Researcher: The target is a toxin from Corynebacterium, or possibly one domain of it: MFGDVERFSVMMGCMIRLLPSALRHGIEKSDILQAWNRPIASFTERDDPLKVIRLGFDSHARLLEVGGEIYSDGQQKIFHAMVARRVYTERIGWR

The starting design is an 88-residue minibinder: NQKFSKKEIKLARKIVLSFFLSMIDRINELKELAALIKELKGSGGKELKEAKEQFKKTKKQLKNLIKRFKRRLKSDPVLMQVYKKMTQ

Where do they meet?

Modeller: The binder's first helix lies across a hydrophobic patch formed by target I40, F57, A61, I92 and W94, and reaches the polar target residues Q34 and R38. Its second helix meets target A61, W94 and R95. Every structure and change in binding here is computed, not measured. Each mutant is compared with the reference, meaning the best design so far.

Researcher: Does K14→Y, in helix 1, hurt binding?

Modeller: Yes, it is predicted to. Binder K14 rests against target I40, presumably through its flexible hydrocarbon stem. A rigid tyrosine ring may fit less well there, but the mutant has no reliable pose to show it.

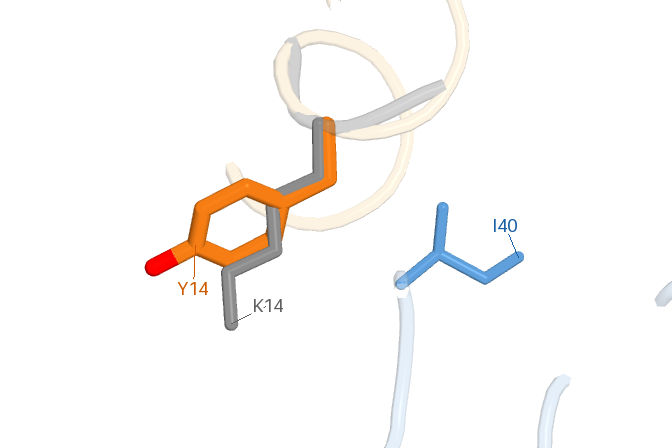
K14→Y near target I40, with the mutant laid onto the reference pose, the old side chain gray, the new one orange and target residues blue. Only one of the repeated predictions is pictured each time, with dashes for its possible hydrogen bonds; the description keeps to bonds found in a majority of the models.

Researcher: Does L21→K disrupt association with the target?

Modeller: Yes, modelled association is disrupted. L21, in binder helix 1, lies against target R38 and hydrogen-bonds to it through the backbone. The mutant cannot be placed with confidence, though a positive charge beside that arginine is a plausible liability.

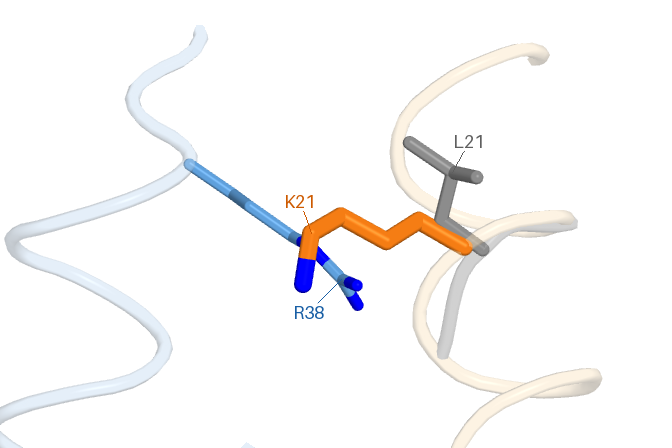
L21→K beside target R38, with the mutant laid onto the reference pose.

Researcher: Is the I15→Q mutant a poorer binder than the reference?

Modeller: Yes, it is expected to be poorer. From helix 1, I15 touches three hydrophobic target residues: I40, F57 and W94. The mutant's pose is uncertain, but burying a polar amide among them would probably cost hydrogen bonds to water with little in return.

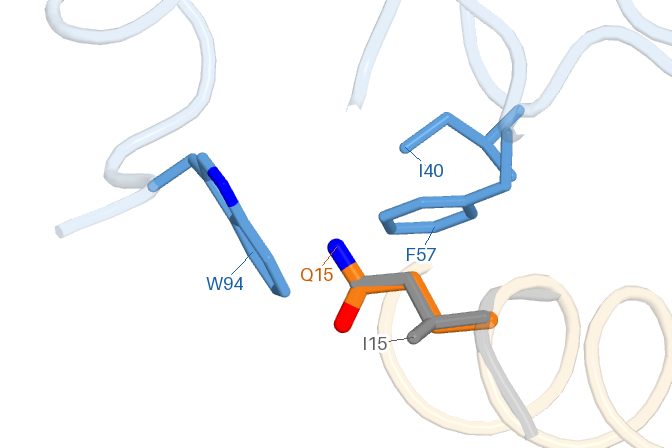
I15→Q among target I40, F57 and W94, overlaid on the reference pose.

Researcher: Back at position 21, does L21→Q hurt binding?

Modeller: Yes, computed binding weakens. No dependable pose shows whether the contacts with target R38 survive. Since neutral glutamine also loses ground, charge alone cannot explain both substitutions here, and the loss of leucine's nonpolar surface is a likelier common cause.

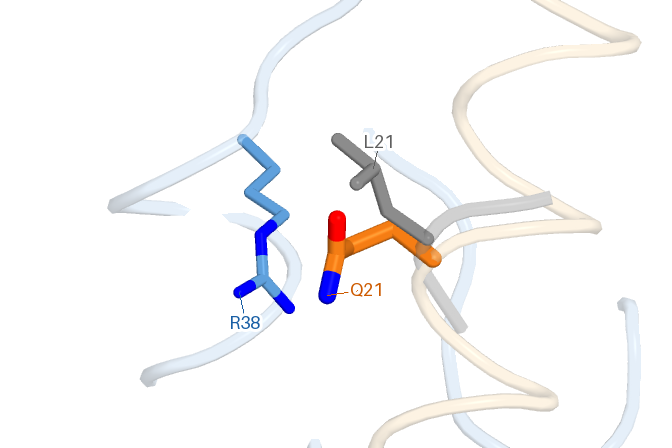
L21→Q beside target R38.

Researcher: Does D25→W disrupt association?

Modeller: Yes, in the prediction it does. D25, in binder helix 1, forms a salt bridge with target R38. Tryptophan removes the negative charge and adds considerable bulk. Either could matter, and the mutant's placement is too uncertain to separate them.

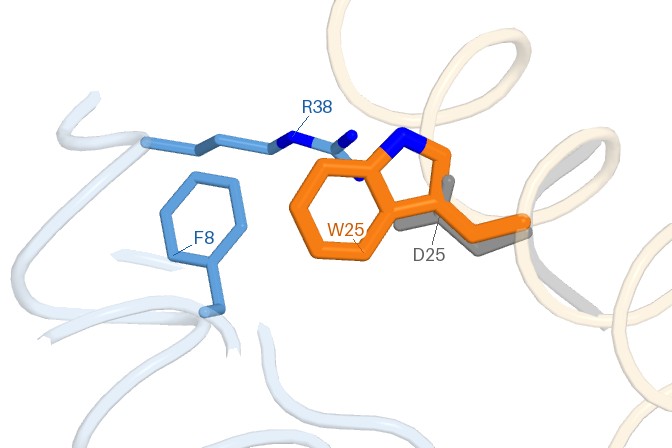
D25→W with target F8 and R38, overlaid on the reference pose.

Researcher: Does L11→I make a poorer binder?

Modeller: Yes, a poorer one is predicted. L11, in helix 1, nestles against target I40 and I92, while the mutant has no trustworthy pose. Isoleucine is similarly hydrophobic but branches closer to the backbone, which suggests that shape matters here.

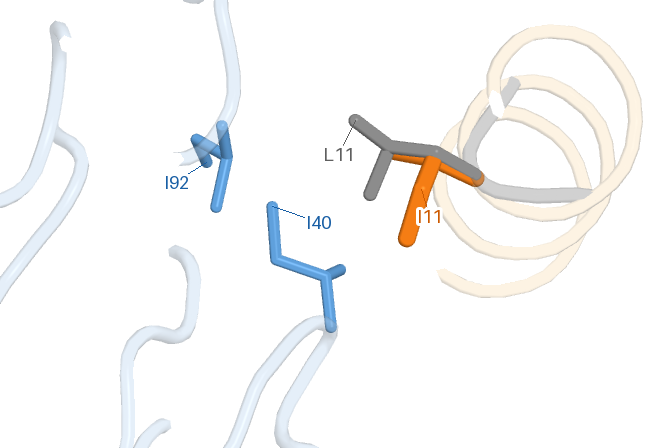
L11→I near target I40 and I92, overlaid on the reference pose.

Researcher: In helix 2, does L65→T hurt binding?

Modeller: Yes, it lowers predicted binding. Binder L65 sits against the methyl group of target A61. Threonine is shorter and more polar, so it may cover that spot poorly, although its own contacts cannot be established.

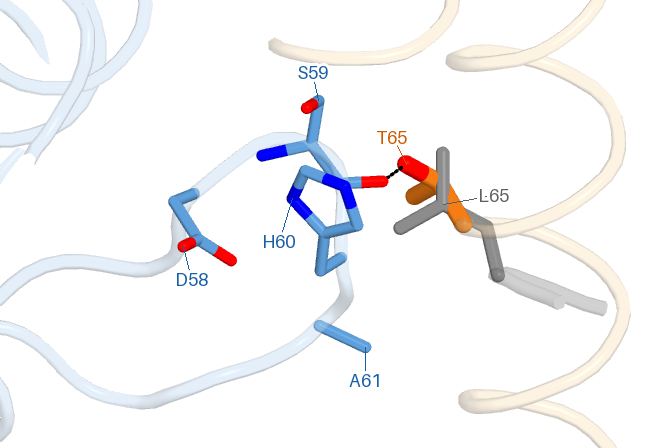
L65→T near target D58, S59, H60 and A61.

Researcher: And does L65→K disrupt association?

Modeller: Yes, computed association suffers. Lysine has the length to reach target A61, but no convincing pose emerges. Together with threonine, it suggests that this contact prefers a nonpolar side chain.

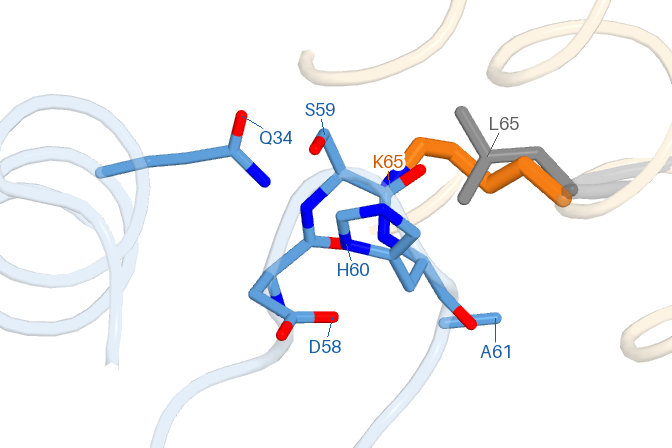
L65→K with target Q34, D58, S59, H60 and A61, overlaid on the reference pose.

Researcher: Is R26→F a poorer binder than the reference?

Modeller: Yes, it is modelled as poorer. R26, in binder helix 1, hydrogen-bonds to target Q34. A phenyl ring cannot make that bond and may be ill suited to this polar area, though where the mutant sits is unresolved.

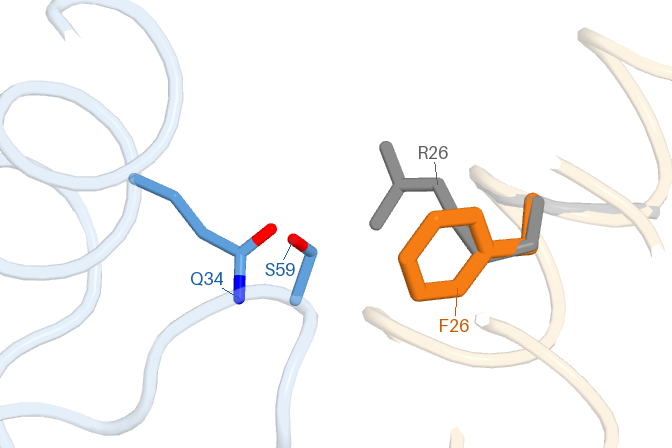
R26→F near target Q34 and S59, overlaid on the reference pose.

Researcher: Does R26→N hurt binding?

Modeller: Yes, binding is expected to weaken. Asparagine can form hydrogen bonds but may be too short to reach target Q34 as arginine does. The pose is again uncertain, but polarity alone seems insufficient.

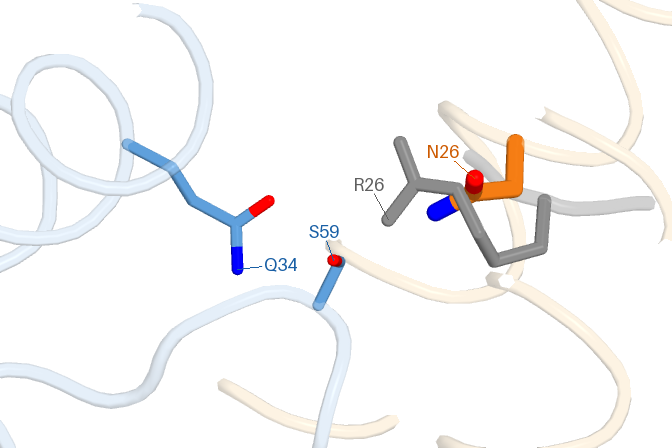
R26→N near target Q34 and S59.

Researcher: Does D76→A, in a binder loop, disrupt association?

Modeller: Yes, disruption is predicted, so the starting design remains the reference. D76 has no persistent target contact in that design, and the mutant has no reliable pose, so the contacts do not explain this result.

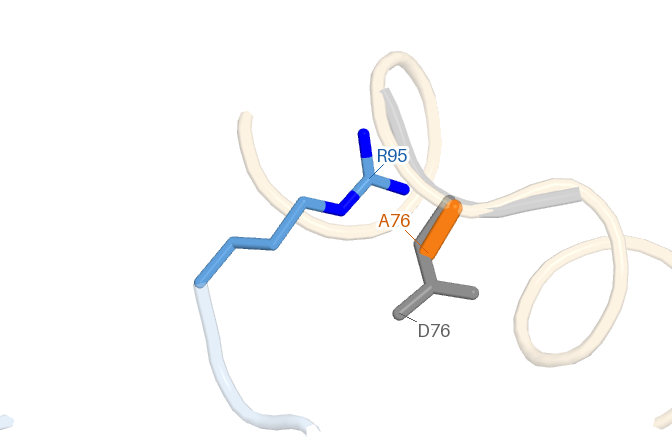
D76→A near target R95, overlaid on the reference pose.

Researcher: Is the R72→L mutant a poorer binder?

Modeller: No, it is predicted to be a far better binder, and it becomes the reference. In helix 2, R72 lies against target W94 and hydrogen-bonds to the backbone of target R95. Leucine gives up that bond and keeps the W94 contact. A compact nonpolar side chain probably suits the indole ring better, covering it without drawing a charge out of water.

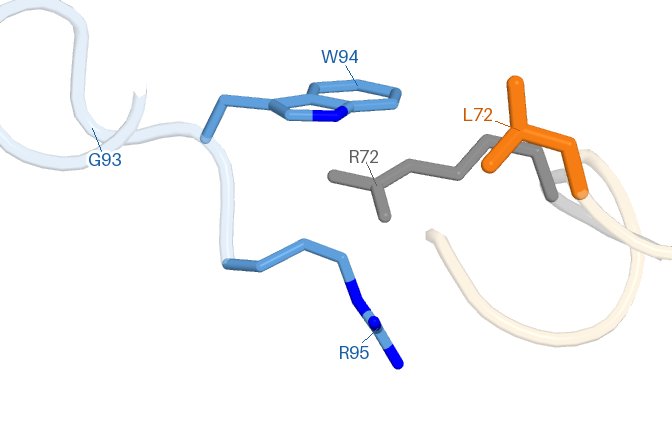
R72→L beside target G93, W94 and R95.

Researcher: With L72 in place, does L21→F hurt binding?

Modeller: No, computed binding is essentially unchanged, and L21 stays. Phenylalanine still leans on target R38, though the backbone hydrogen bond is absent. This fits a preference for nonpolar surface here, with the caution that lysine and glutamine are judged against a different reference.

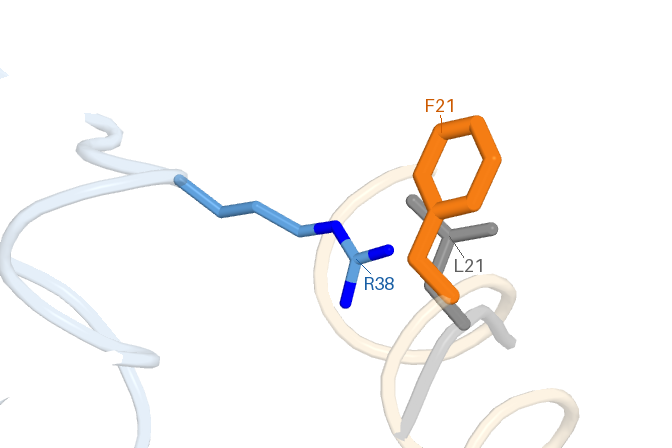
L21→F beside target R38.

Researcher: Does L11→F disrupt association?

Modeller: Yes, modelled association is severely disrupted. Phenylalanine touches target I40 and I92 just as leucine does, but farther along the helix, binder R26 loses its hydrogen bond to target Q34. The larger ring may keep the helix from seating well. As with isoleucine, being hydrophobic appears insufficient without the shape to match.

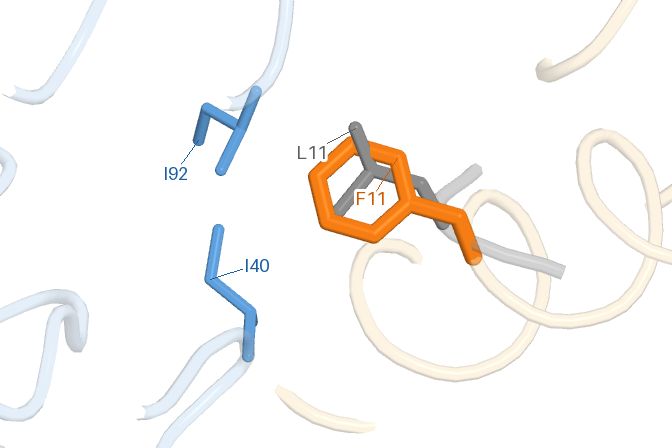
L11→F against target I40 and I92.

Researcher: Does L79→A, in helix 3, give a poorer binder?

Modeller: No, the prediction is for an equivalent binder, so L79 is kept. Alanine loses leucine's contact with target W94, and the hydrogen bonds from binder L21 to target R38 and from binder R26 to target Q34 also disappear. These contacts seem dispensable in this reference, so the lost R26 bond alone is unlikely to explain the large penalty for L11→F.

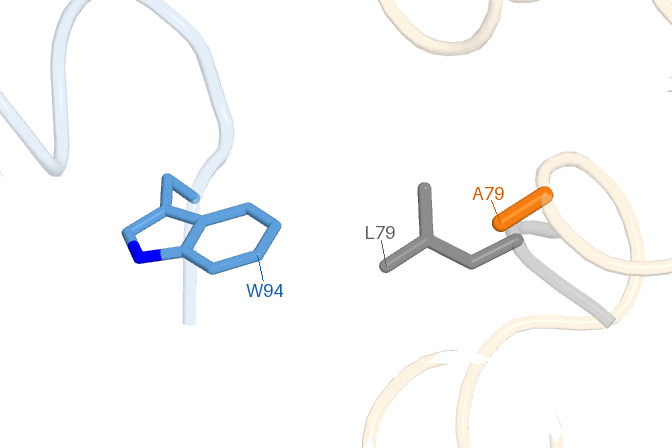
L79→A near target W94.

Researcher: Does Q61→R, in the binder's second helix, hurt binding?

Modeller: No, it greatly helps predicted binding, and it joins L72 in the reference. Glutamine only grazes target S59 and H60, whereas arginine packs against both and hydrogen-bonds to both. Its longer reach and several donor groups probably suit this polar loop. The gain comes despite losing the backbone hydrogen bond from binder L21 to target R38 and a salt bridge between binder K57 and target E28.

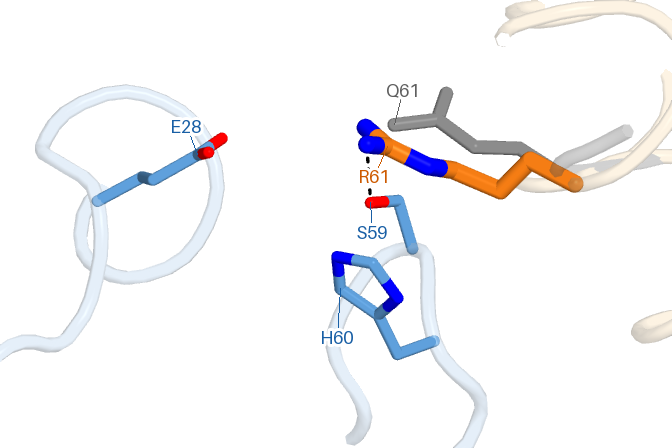
Q61→R with target E28, S59 and H60.

Researcher: Does R68→A, on the same helix, disrupt association?

Modeller: No, association is predicted to improve, and this mutant becomes the reference. R68 rests on target A61, while alanine rests on target H60 in a shifted pose. Binder L11 trades target I40 for W94, binder S22 packs against target Q34 instead of hydrogen-bonding to it, and binder R61 swaps its hydrogen bond with target S59 for one with S30. Removing the long side chain may let the binder settle differently, so the benefit could be spread across the interface.

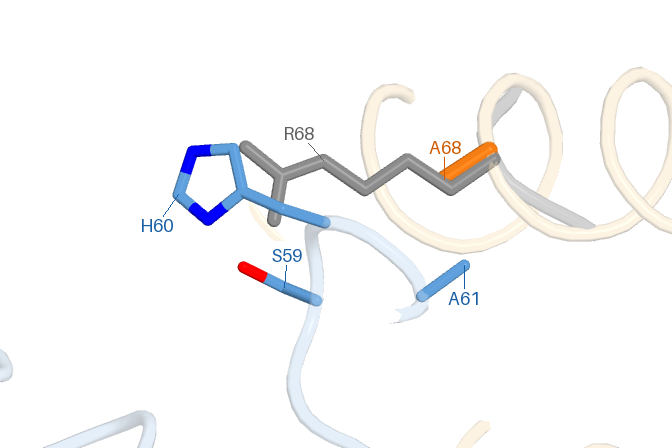
R68→A near target S59, H60 and A61, with the old binder laid onto the new pose.

Researcher: Is E47→G a poorer binder than that reference?

Modeller: No, it is computed to be about equivalent, and E47 stays. Neither residue at this helix 2 position holds a lasting contact with the target. Binder E32 gains a contact with target M11, without evident benefit.

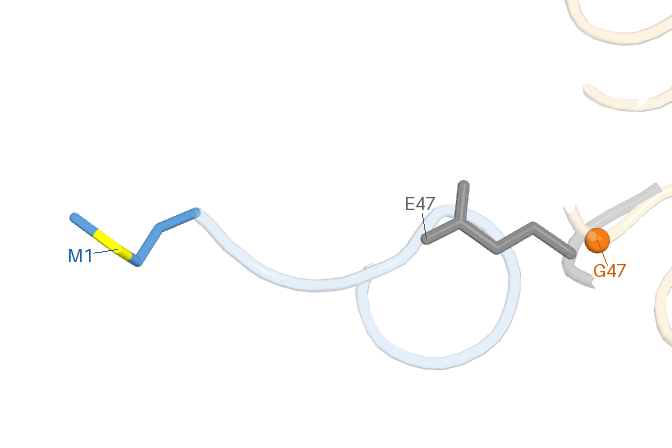
E47→G with target M1.

Researcher: Which design is best overall?

Modeller: The one carrying Q61→R/R68→A/R72→L. It is predicted to bind far better than the start, and its interface is modelled with confidence. Its sequence is: NQKFSKKEIKLARKIVLSFFLSMIDRINELKELAALIKELKGSGGKELKEAKEQFKKTKKRLKNLIKAFKRLLKSDPVLMQVYKKMTQ

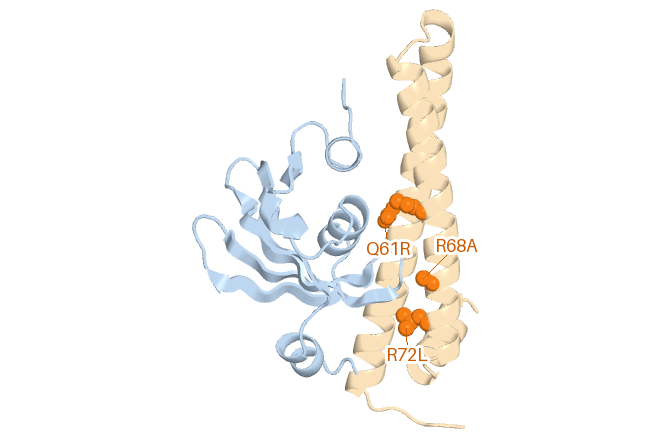
The final complex, with the target pale blue, the binder pale orange and the side chains of Q61→R/R68→A/R72→L as orange spheres.

Researcher: So what does this target want from a binder?

Modeller: The predictions favor well-fitted nonpolar side chains over its hydrophobic patch. In the final design, binder I15 covers target I40, F57 and W94, binder L11 meets target I92 and W94, and binder L72 meets target A61 and W94. Binder F19 lies on target F57 and A61, though no substitution tests it.

Around that patch, they favor polar side chains that reach a partner. Binder R61 hydrogen-bonds to target S30 and Q34 and forms a salt bridge with target D31, while binder D25 and D76 pair with target R38 and R95, respectively. They also favor a small residue at binder position 68 beside target H60, leucine or phenylalanine at 21 against target R38, and lysine over tyrosine at 14 against target I40.

On the binder, the predictions argue against isoleucine or phenylalanine at 11, polar replacements at 15, 21 and 65, arginine at 68 or 72, and giving up D25, R26 or D76. Many of those warnings come from mutants of the starting design with uncertain poses, so they say more about which residues to keep than about why. The largest predicted gains come from leucine at 72 against the target's tryptophan and arginine at 61 reaching its polar rim.